Mutating a minibinder against 3-hydroxyacyl-ACP dehydratase

The target was 3-hydroxyacyl-ACP dehydratase from Desulfuromonadales.

Target sequence: MSPLRRAIADSARGPVAVHETEQWSQEFAFAPDFLGFSGHFPGYPVVPAVVQVLTAQMLVEAVTGRPLRLTALDNAKFLIQLHPEDVITVRCRQKKVTAAAILYEGTLSVAAGVAASFQLALAEKDAGC

Starting binder sequence: MADFSFSIRLPPPGMSEEERRKELEKQADEILEEIKSIENREQLERALRNFLYFFPKLFRKELLED

Predicted structure:
Amino acid sequence: MSPLRRAIADSARGPVAVHETEQWSQEFAFAPDFLGFSGHFPGYPVVPAVVQVLTAQMLVEAVTGRPLRLTALDNAKFLIQLHPEDVITVRCRQKKVTAAAILYEGTLSVAAGVAASFQLALAEKDAGC
Amino acid sequence: MADFSFSIRLPPPGMSEEERRKELEKQADEILEEIKSIENREQLERALRNFLYFFPKLFRKELLED
């Protein structure tokens, strides 16, 4: 696990919640010393959008128990900046199985509303890669 | 009213790092051209700010190495 992935995993603030329609959620909060803030931005730490996408992917990986590769990001919107100690609810829902990937809807929400939404296409990593 | 959204296709495994970088730069350029075509100034500024928020990290190794 990369240092960034480890730092994201350590930022979870509760267990994965399982919902009836192949939907999952988990709460996160990123401490001021979170690795992913490096250089983004001095004096004004903001959770980078790539960290937001990776957090959602990692939730799916935790639920499925499988290493996954992001093959596409669709309809991505980043609406509210996320700062240190914001309590973030990450939600993922399985949408569709295709020959190449499984599609998931992902959101990150704070008390003020939906901070990010997107669709992930995730494929199993090949063992022989 | 309508929020700007964008889509990205991640390069498949087997491309060199240079090929992956060029492909993602091409997609970033296309997204920037879409943003530049937004006529409402406030919407354009919001879309650009949100894209720049994402773009500096687009090439992070953690997304590409999966």
């Amino acid at each position: 696990m990369s240092p960034l992935r480890r730092a994201i995993a350590d930022s979870a603030r509760g267990p994965v919640a399982v919902h009836e329609t192949e939907q999952w959620s988990q709460e996160f909060a990123f401490a001021p010393d979170f690795l992913g803030f490096s250089g983004h931005f001095p004096g004004y730490p903001v959770v980078p959008a790539v960290v937001q996408v990776l957090t959602a992917q990692m939730l799916v990986e935790a639920v499925t128990g499988r290493p996954l590769r992001l093959t596409a990001l669709d309809n991505a919107k980043f609406l509210i900046q996320l700062h240190p100690e914001d309590v973030i609810t990450v939600r993922c829902r399985q949408k569709k199985v295709t020959a190449a990937a499984i599609l998931y809807e992902g959101t990150l929400s704070v008390a003020a509303g939906v901070a990010a939404s997107f669709q992930l296409a995730l494929a199993e990593k090949d063992a022989g890669c | 009213m309508a929020d700007f959204s964008f889509s990205i296709r991640l390069p498949p495994p087997g491309m060199s790092e240079e090929e992956r970088r060029k492909e993602l730069e091409k997609q970033a350029d296309e997204i920037l051209e879409e943003i530049k075509s937004i006529e409402n100034r406030e919407q354009l500024e919001r879309a650009l700010r949100n894209f720049l928020y994402f773009f500096p990290k687009l090439f992070r190794k953690e997304l590409l190495e999966d």

All structures and changes in binding described here were computed, and none was checked by experiment.

The F4D, P13Q mutant was predicted to bind far less avidly than the starting design, which remained the running best. Binder F4 had only grazed the target's A76 and K77, while P13, in the loop beyond the binder's strand, had rested against target R69. The mutant could not be placed on the target with confidence, so there were no new contacts to read. Losing a large hydrophobic side chain or a rigid proline might have unsettled this segment, but the two effects could not be separated.

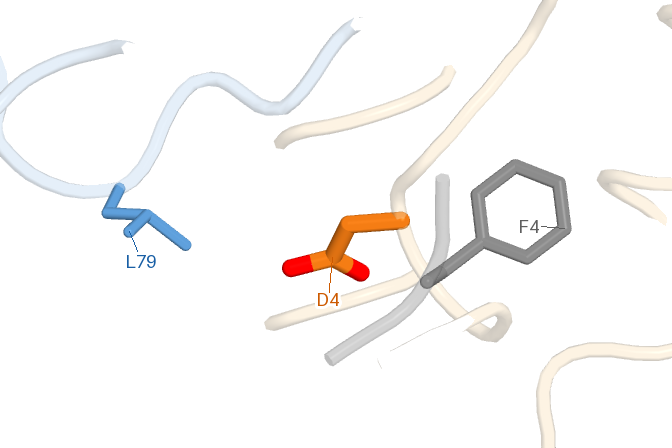
Binder mutation F4D near target L79, with the old side chain in gray, the new one in orange and the target's residues in blue. Here and below, any dashes link polar atoms that lie close in one sampled model; the discussion ignores those that don't recur across predictions.

With Y53S, K61I and D66Q, predicted binding rose. On the binder's second helix, Y53 had lain against target V46 and Q81. The much smaller serine sat against P48 and made hydrogen bonds to the backbone of A49 and V50. Binder K61 had no stable contact, whereas isoleucine reached the target's L4 and V50. At the binder's C-terminus, D66 gave up a salt bridge to target R5, and the glutamine only brushed R69 and K125. Binder I8 also gained packing against target L73. A closer approach of the helix and added hydrophobic contact may have outweighed the lost charge pair, though no single mutation could be credited. All three were carried forward.

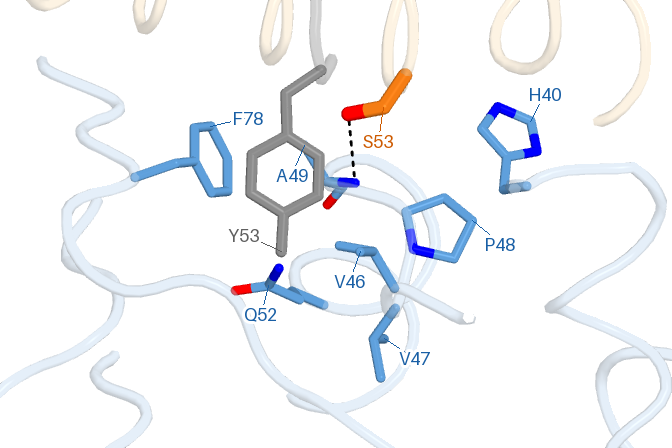
Binder mutation Y53S, with target H40, V46, P48, A49 and F78 among the surrounding residues.

The next variant combined S7A, I8L and L58I, and it underperformed the running best in the prediction. In the binder's strand, S7 had hydrogen-bonded to target D74 and the backbone of N75. Alanine, lacking the hydroxyl, could only lean on D74. Leucine at binder position 8 preserved the backbone pairing with target L73 but lost the side-chain packing there. On the helix, L58 had just reached target V50, and isoleucine made no lasting contact. The weakened strand contacts offered a plausible explanation, although the helix mutation may have shared the cost.

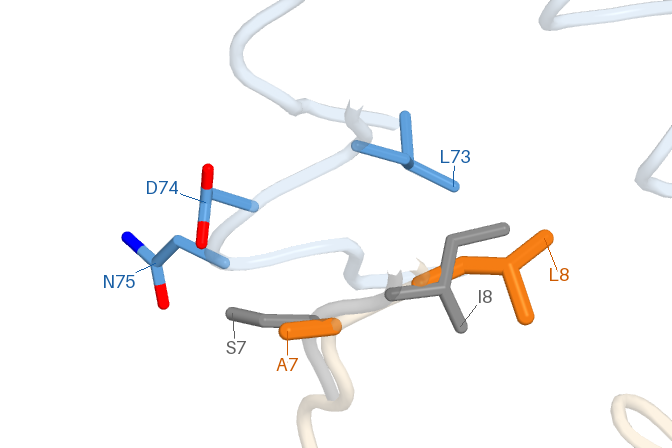
Binder mutations S7A and I8L beside target L73, D74 and N75.

Grafting E65L onto the running best loosened its predicted grip on the target. The glutamate, in the binder's tail, had hovered at the edge of target S2, R5 and K125. Leucine settled against target L70 instead, while binder S53 lost its backbone hydrogen bond to target V50. The new hydrophobic contact may have come at the expense of the helix's seating, but the contacts gave no firm explanation.

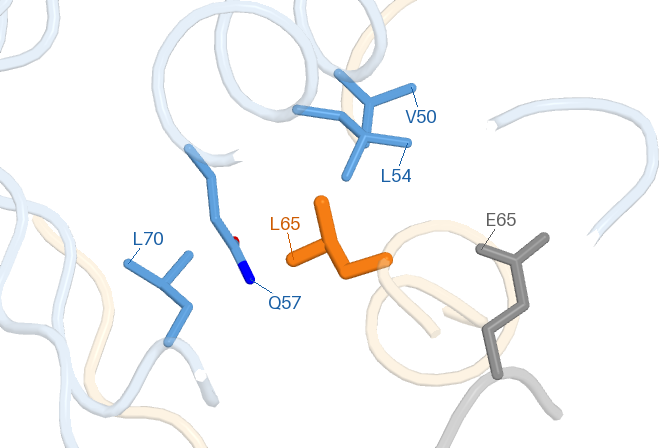
Binder mutation E65L near target V50, L54, Q57 and L70, with the old binder superimposed on the new pose.

The Q66F mutant was expected to bind about as well as the running best and was not retained. Where the terminal glutamine had made only glancing contacts, phenylalanine lay against the target's V50, V53, L54 and L70, and its backbone hydrogen-bonded to Q57 and L70. Meanwhile, binder L10 came away from target A72, and binder S53 lost contact with P48 and its backbone bond to V50. An aromatic ring suited this hydrophobic patch, but gains at the tail seemed to be offset elsewhere.

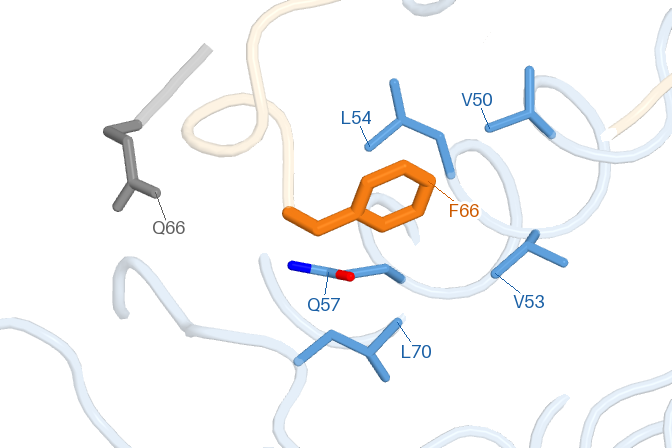
Binder mutation Q66F against target V50, V53, L54, Q57 and L70, with the old binder overlaid on the new pose.

Given K57G alone, modelled binding rose. This lysine on the binder's second helix had hydrogen-bonded to the backbone of target G36 and leaned on V50, whereas glycine scarcely reached V50. The contacts therefore did not account for the gain. One possibility was that holding a long, flexible, charged side chain against this surface cost more than its interactions repaid. K57G became part of the running best.

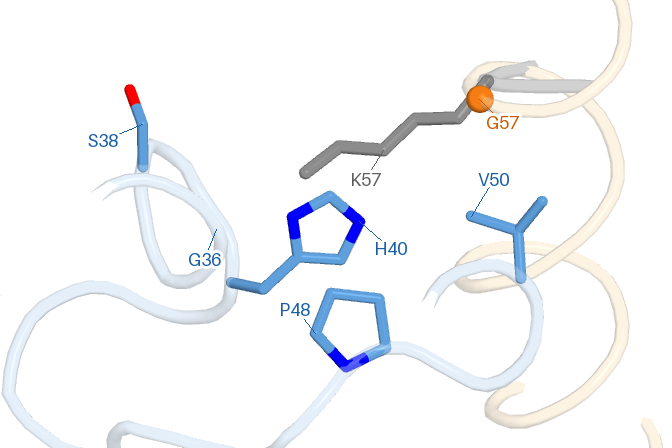
Binder mutation K57G, facing target G36, S38, H40, P48 and V50.

Assessed together, D3E and F4V gave a binder predicted to fall far short of the running best. Little changed at these N-terminal positions: glutamate touched target L79 as aspartate had, and valine skimmed A76 and K77 as phenylalanine had. Further along, however, binder S7 lost its hydrogen bond and packing with target D74, and binder L10 lost A72. Both poor variants at position 4 so far had removed the phenylalanine, which hinted at a role in supporting the strand, though each carried a second mutation.

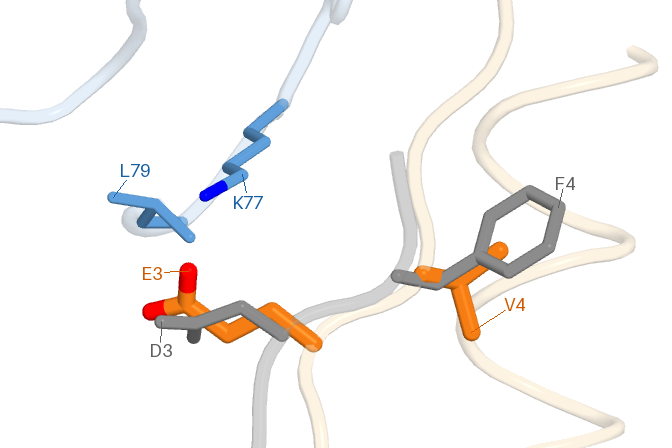
Binder mutations D3E and F4V near target K77 and L79.

Introducing S53Y, G57E and Q66N greatly weakened the predicted grip. The restored tyrosine touched target F41 and hydrogen-bonded to Q81, but gave up the serine's close contacts with P48, A49 and V50. Glutamate at binder position 57 lay against the hydrophobic target V50, and the terminal asparagine engaged R69 and L70. Binder F54 gained target F78 but lost V53, and binder I8 lost its packing on L73. The result fitted the idea that small residues at 53 and 57 let the helix sit properly, without showing which mutation mattered most.

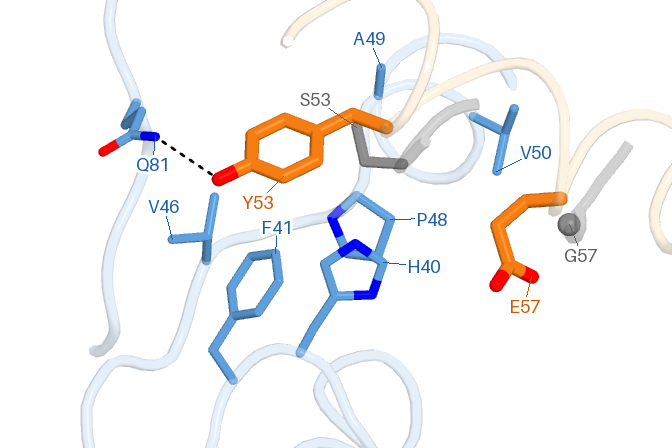
Binder mutations S53Y and G57E, with target H40, F41, P48, A49, V50 and Q81 nearby.

The I8M, F54E, E65Q mutant was predicted to bind much less avidly than the running best. Methionine kept both of I8's interactions with target L73. The larger change was on the helix, where binder F54 had nestled among target A49, V50, V53 and L73. Glutamate retained only A49 from that group and found a hydrogen bond to H40. In the tail, glutamine replaced the salt bridge that E65 now made to target R5 with hydrogen bonds to Q57 and K125. The whole binder shifted. Putting a charge in place of a ring at a hydrophobic site was the likeliest cause, though it was not tested alone.

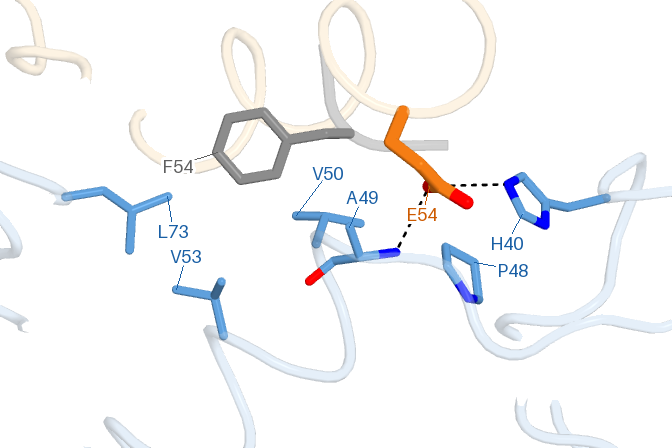
Binder mutation F54E among target H40, P48, A49, V50, V53 and L73.

With L58D, computed binding dropped sharply. The leucine, on the binder's second helix, had made only marginal contact with target V50, and aspartate had no persistent partner. New contacts from binder E62 to target L4 and from binder Q66 to target Q57 did not rescue it. So little was lost at the interface that the leucine may have mattered mainly to the binder's own packing.

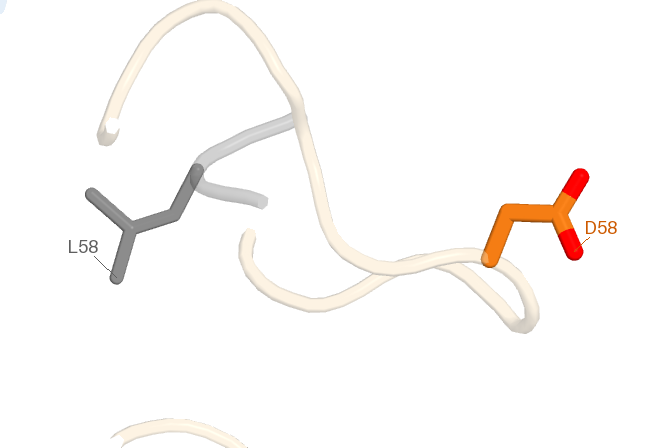
Binder mutation L58D, with the old binder superimposed on the new pose and no target residue near enough to be drawn.

A variant carrying S5Q, I8W and R49Q underperformed the running best by a wide predicted margin. Glutamine at binder position 5 reproduced the serine's contacts with target N75 and K77, and glutamine at 49 turned a faint contact with target Q81 into a hydrogen bond. Tryptophan kept the strand pairing at position 8 and spread across target L70, A72 and L73. At the same time, binder L10 lost L70 and A72, and binder P13 lost R69. The bulky indole may have displaced the following loop, although the other mutations could not be excluded.

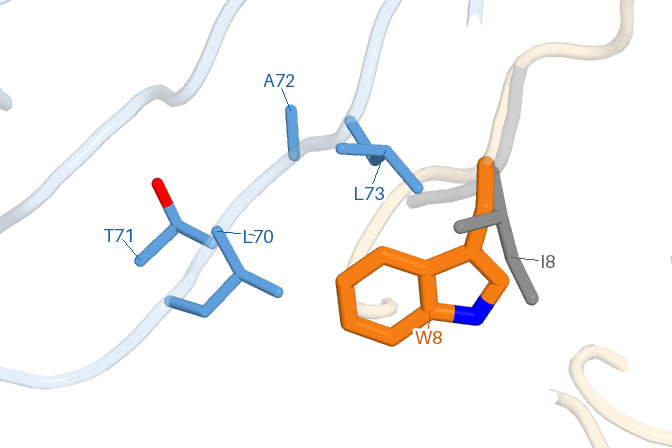
Binder mutation I8W alongside target L70, T71, A72 and L73.

Grafting F4L and S7R onto the running best loosened its modelled grip considerably. Leucine at binder position 4 only brushed target A76. Arginine at 7 formed a salt bridge with target D74, replacing the serine's hydrogen bonds to D74 and the N75 backbone. Binder F6 lost its packing on target A76, and binder L10 lost A72. Charge complementarity was not enough here, perhaps because a short hydroxyl suited the closely paired strands better, or because F4 had again been removed.

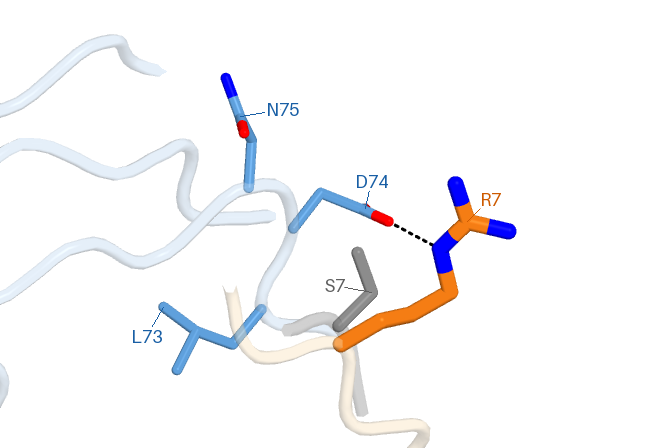
Binder mutation S7R beside target L73, D74 and N75.

The R49K mutant was expected to bind much as the running best did, and arginine was kept. On the binder's second helix, R49 had only skirted target Q81, while lysine lay against F41. Both side chains are long and positively charged, and this apparently peripheral site seemed to accept either.

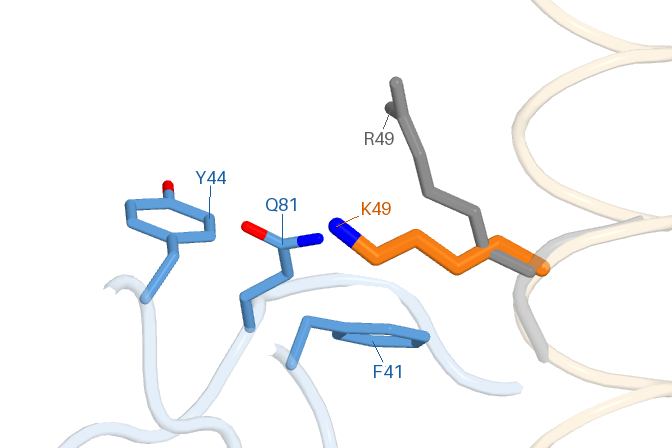
Binder mutation R49K near target F41, Y44 and Q81.

Given L58R, predicted binding fell steeply. Like aspartate before it, arginine lost the leucine's light touch on target V50 and found no steady partner. The binder moved, bringing its L63 against V50 but breaking the backbone bonds from its S53 to target A49 and V50. With both charges faring badly, and isoleucine also appearing in a poorer variant, leucine's shape and hydrophobicity probably helped to hold this end of the helix in position.

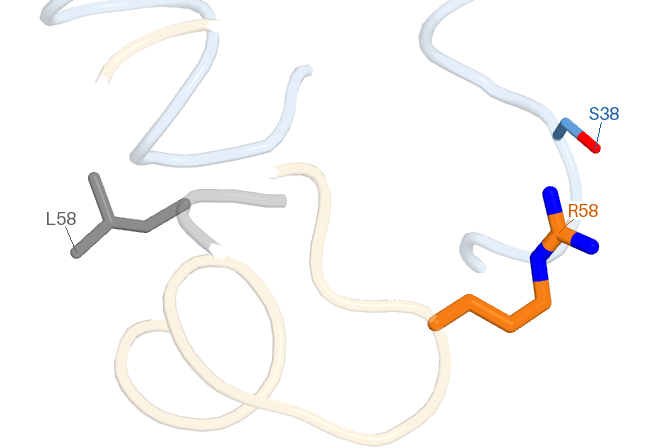
Binder mutation L58R near target S38, with the old binder overlaid on the new pose.

Assessed on its own, F54Y left the binder far behind the running best in the prediction. Phenylalanine had contacted target A49, V50, V53 and L73, whereas tyrosine kept only A49 and turned toward F78. Binder I8 lost its packing on L73, and binder S53 lost P48 and a backbone bond to A49. The hydrophobic site apparently could not accommodate the added hydroxyl, in keeping with the earlier result for glutamate.

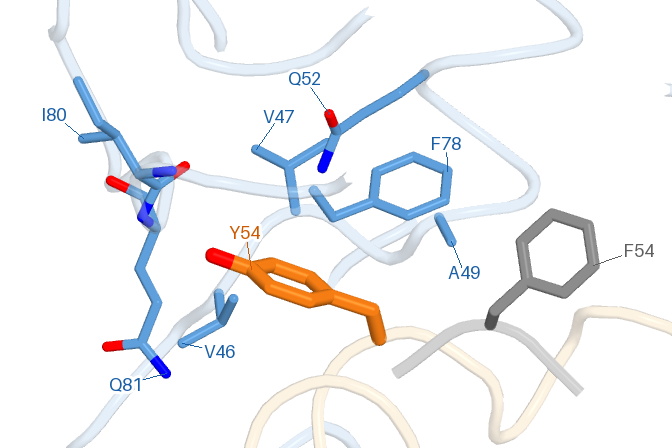
Binder mutation F54Y near target V46, A49, F78 and Q81, with the old binder superimposed on the new pose.

Adding R46D and I61D loosened the predicted grip. Binder R46 had grazed target F78 and L79, and its replacement grazed Q81. Binder I61, by now only lightly touching target V50 and L54, gave way to an aspartate with no stable contact. A carboxylate would be a poor match for that hydrophobic surface, but the contacts lost were faint, and the charge reversal at 46 might equally have contributed.

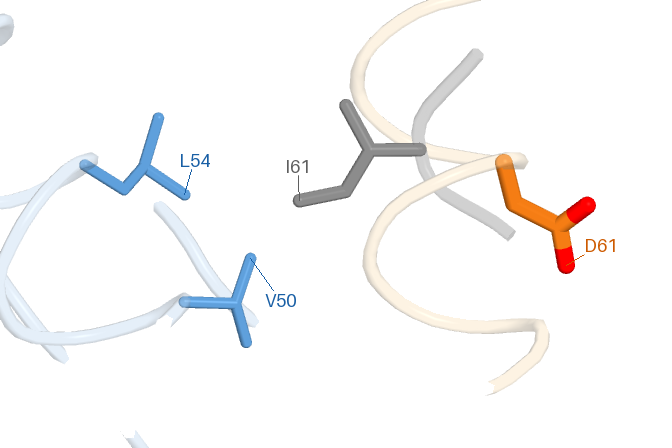
Binder mutation I61D near target V50 and L54.

The N50T, E65G mutant was predicted to bind more avidly than the running best. On the binder's second helix, N50 had both packed against target F78 and hydrogen-bonded to its backbone, and threonine kept only the packing. Glycine in the tail gave up the salt bridge to target R5 and made no lasting contact. These losses did not explain the improvement. Threonine's methyl group may have suited the aromatic neighbour, or a freer tail may have eased the fit. Both mutations were kept.

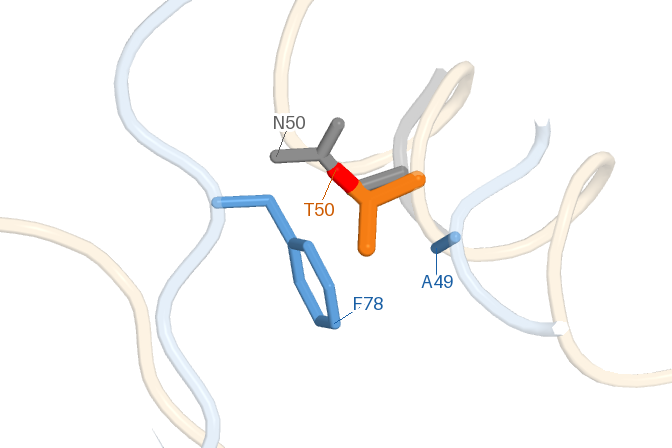
Binder mutation N50T beside target A49 and F78.

That variant was the best overall, carrying N50T, Y53S, K57G, K61I, E65G and D66Q. It had a confidently modelled interface and was predicted to bind far better than the starting design.

Final binder sequence: MADFSFSIRLPPPGMSEEERRKELEKQADEILEEIKSIENREQLERALRTFLSFFPGLFRIELLGQ

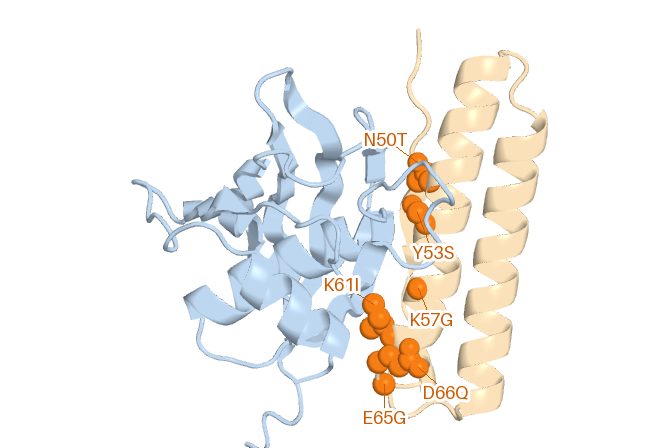
The final complex, with the target in pale blue, the binder in pale orange and side chains that differ from the start as orange spheres.

For this target, the predictions favored a binder strand paired with the exposed backbone from T71 to A76, together with a helix seated against P48, A49 and V50. Along that binder segment, they favored F6 against target A76 and F78, a small hydroxyl at 7 for D74 and N75, and isoleucine at 8 for L73. Binder R9 supplied a salt bridge to target D74, while L10 and P13 covered L70 and R69. On the helix, the clearest preference was for phenylalanine at 54, in the hydrophobic site formed by target A49, V50, V53 and L73. Around it, the better designs had threonine at 50 against target F78, serine at 53 and glycine at 57, with arginine or lysine acceptable at 49.

The predictions argued against polar groups at binder position 54 and charges at 58 and, less conclusively, against bulk at 8, 53 or 57 and aspartate at 61. Binder F4 and L58 appeared worth preserving despite their slight contact with the target. The tail needed no salt bridge, and adding hydrophobic contacts at 65 or 66 brought no predicted benefit.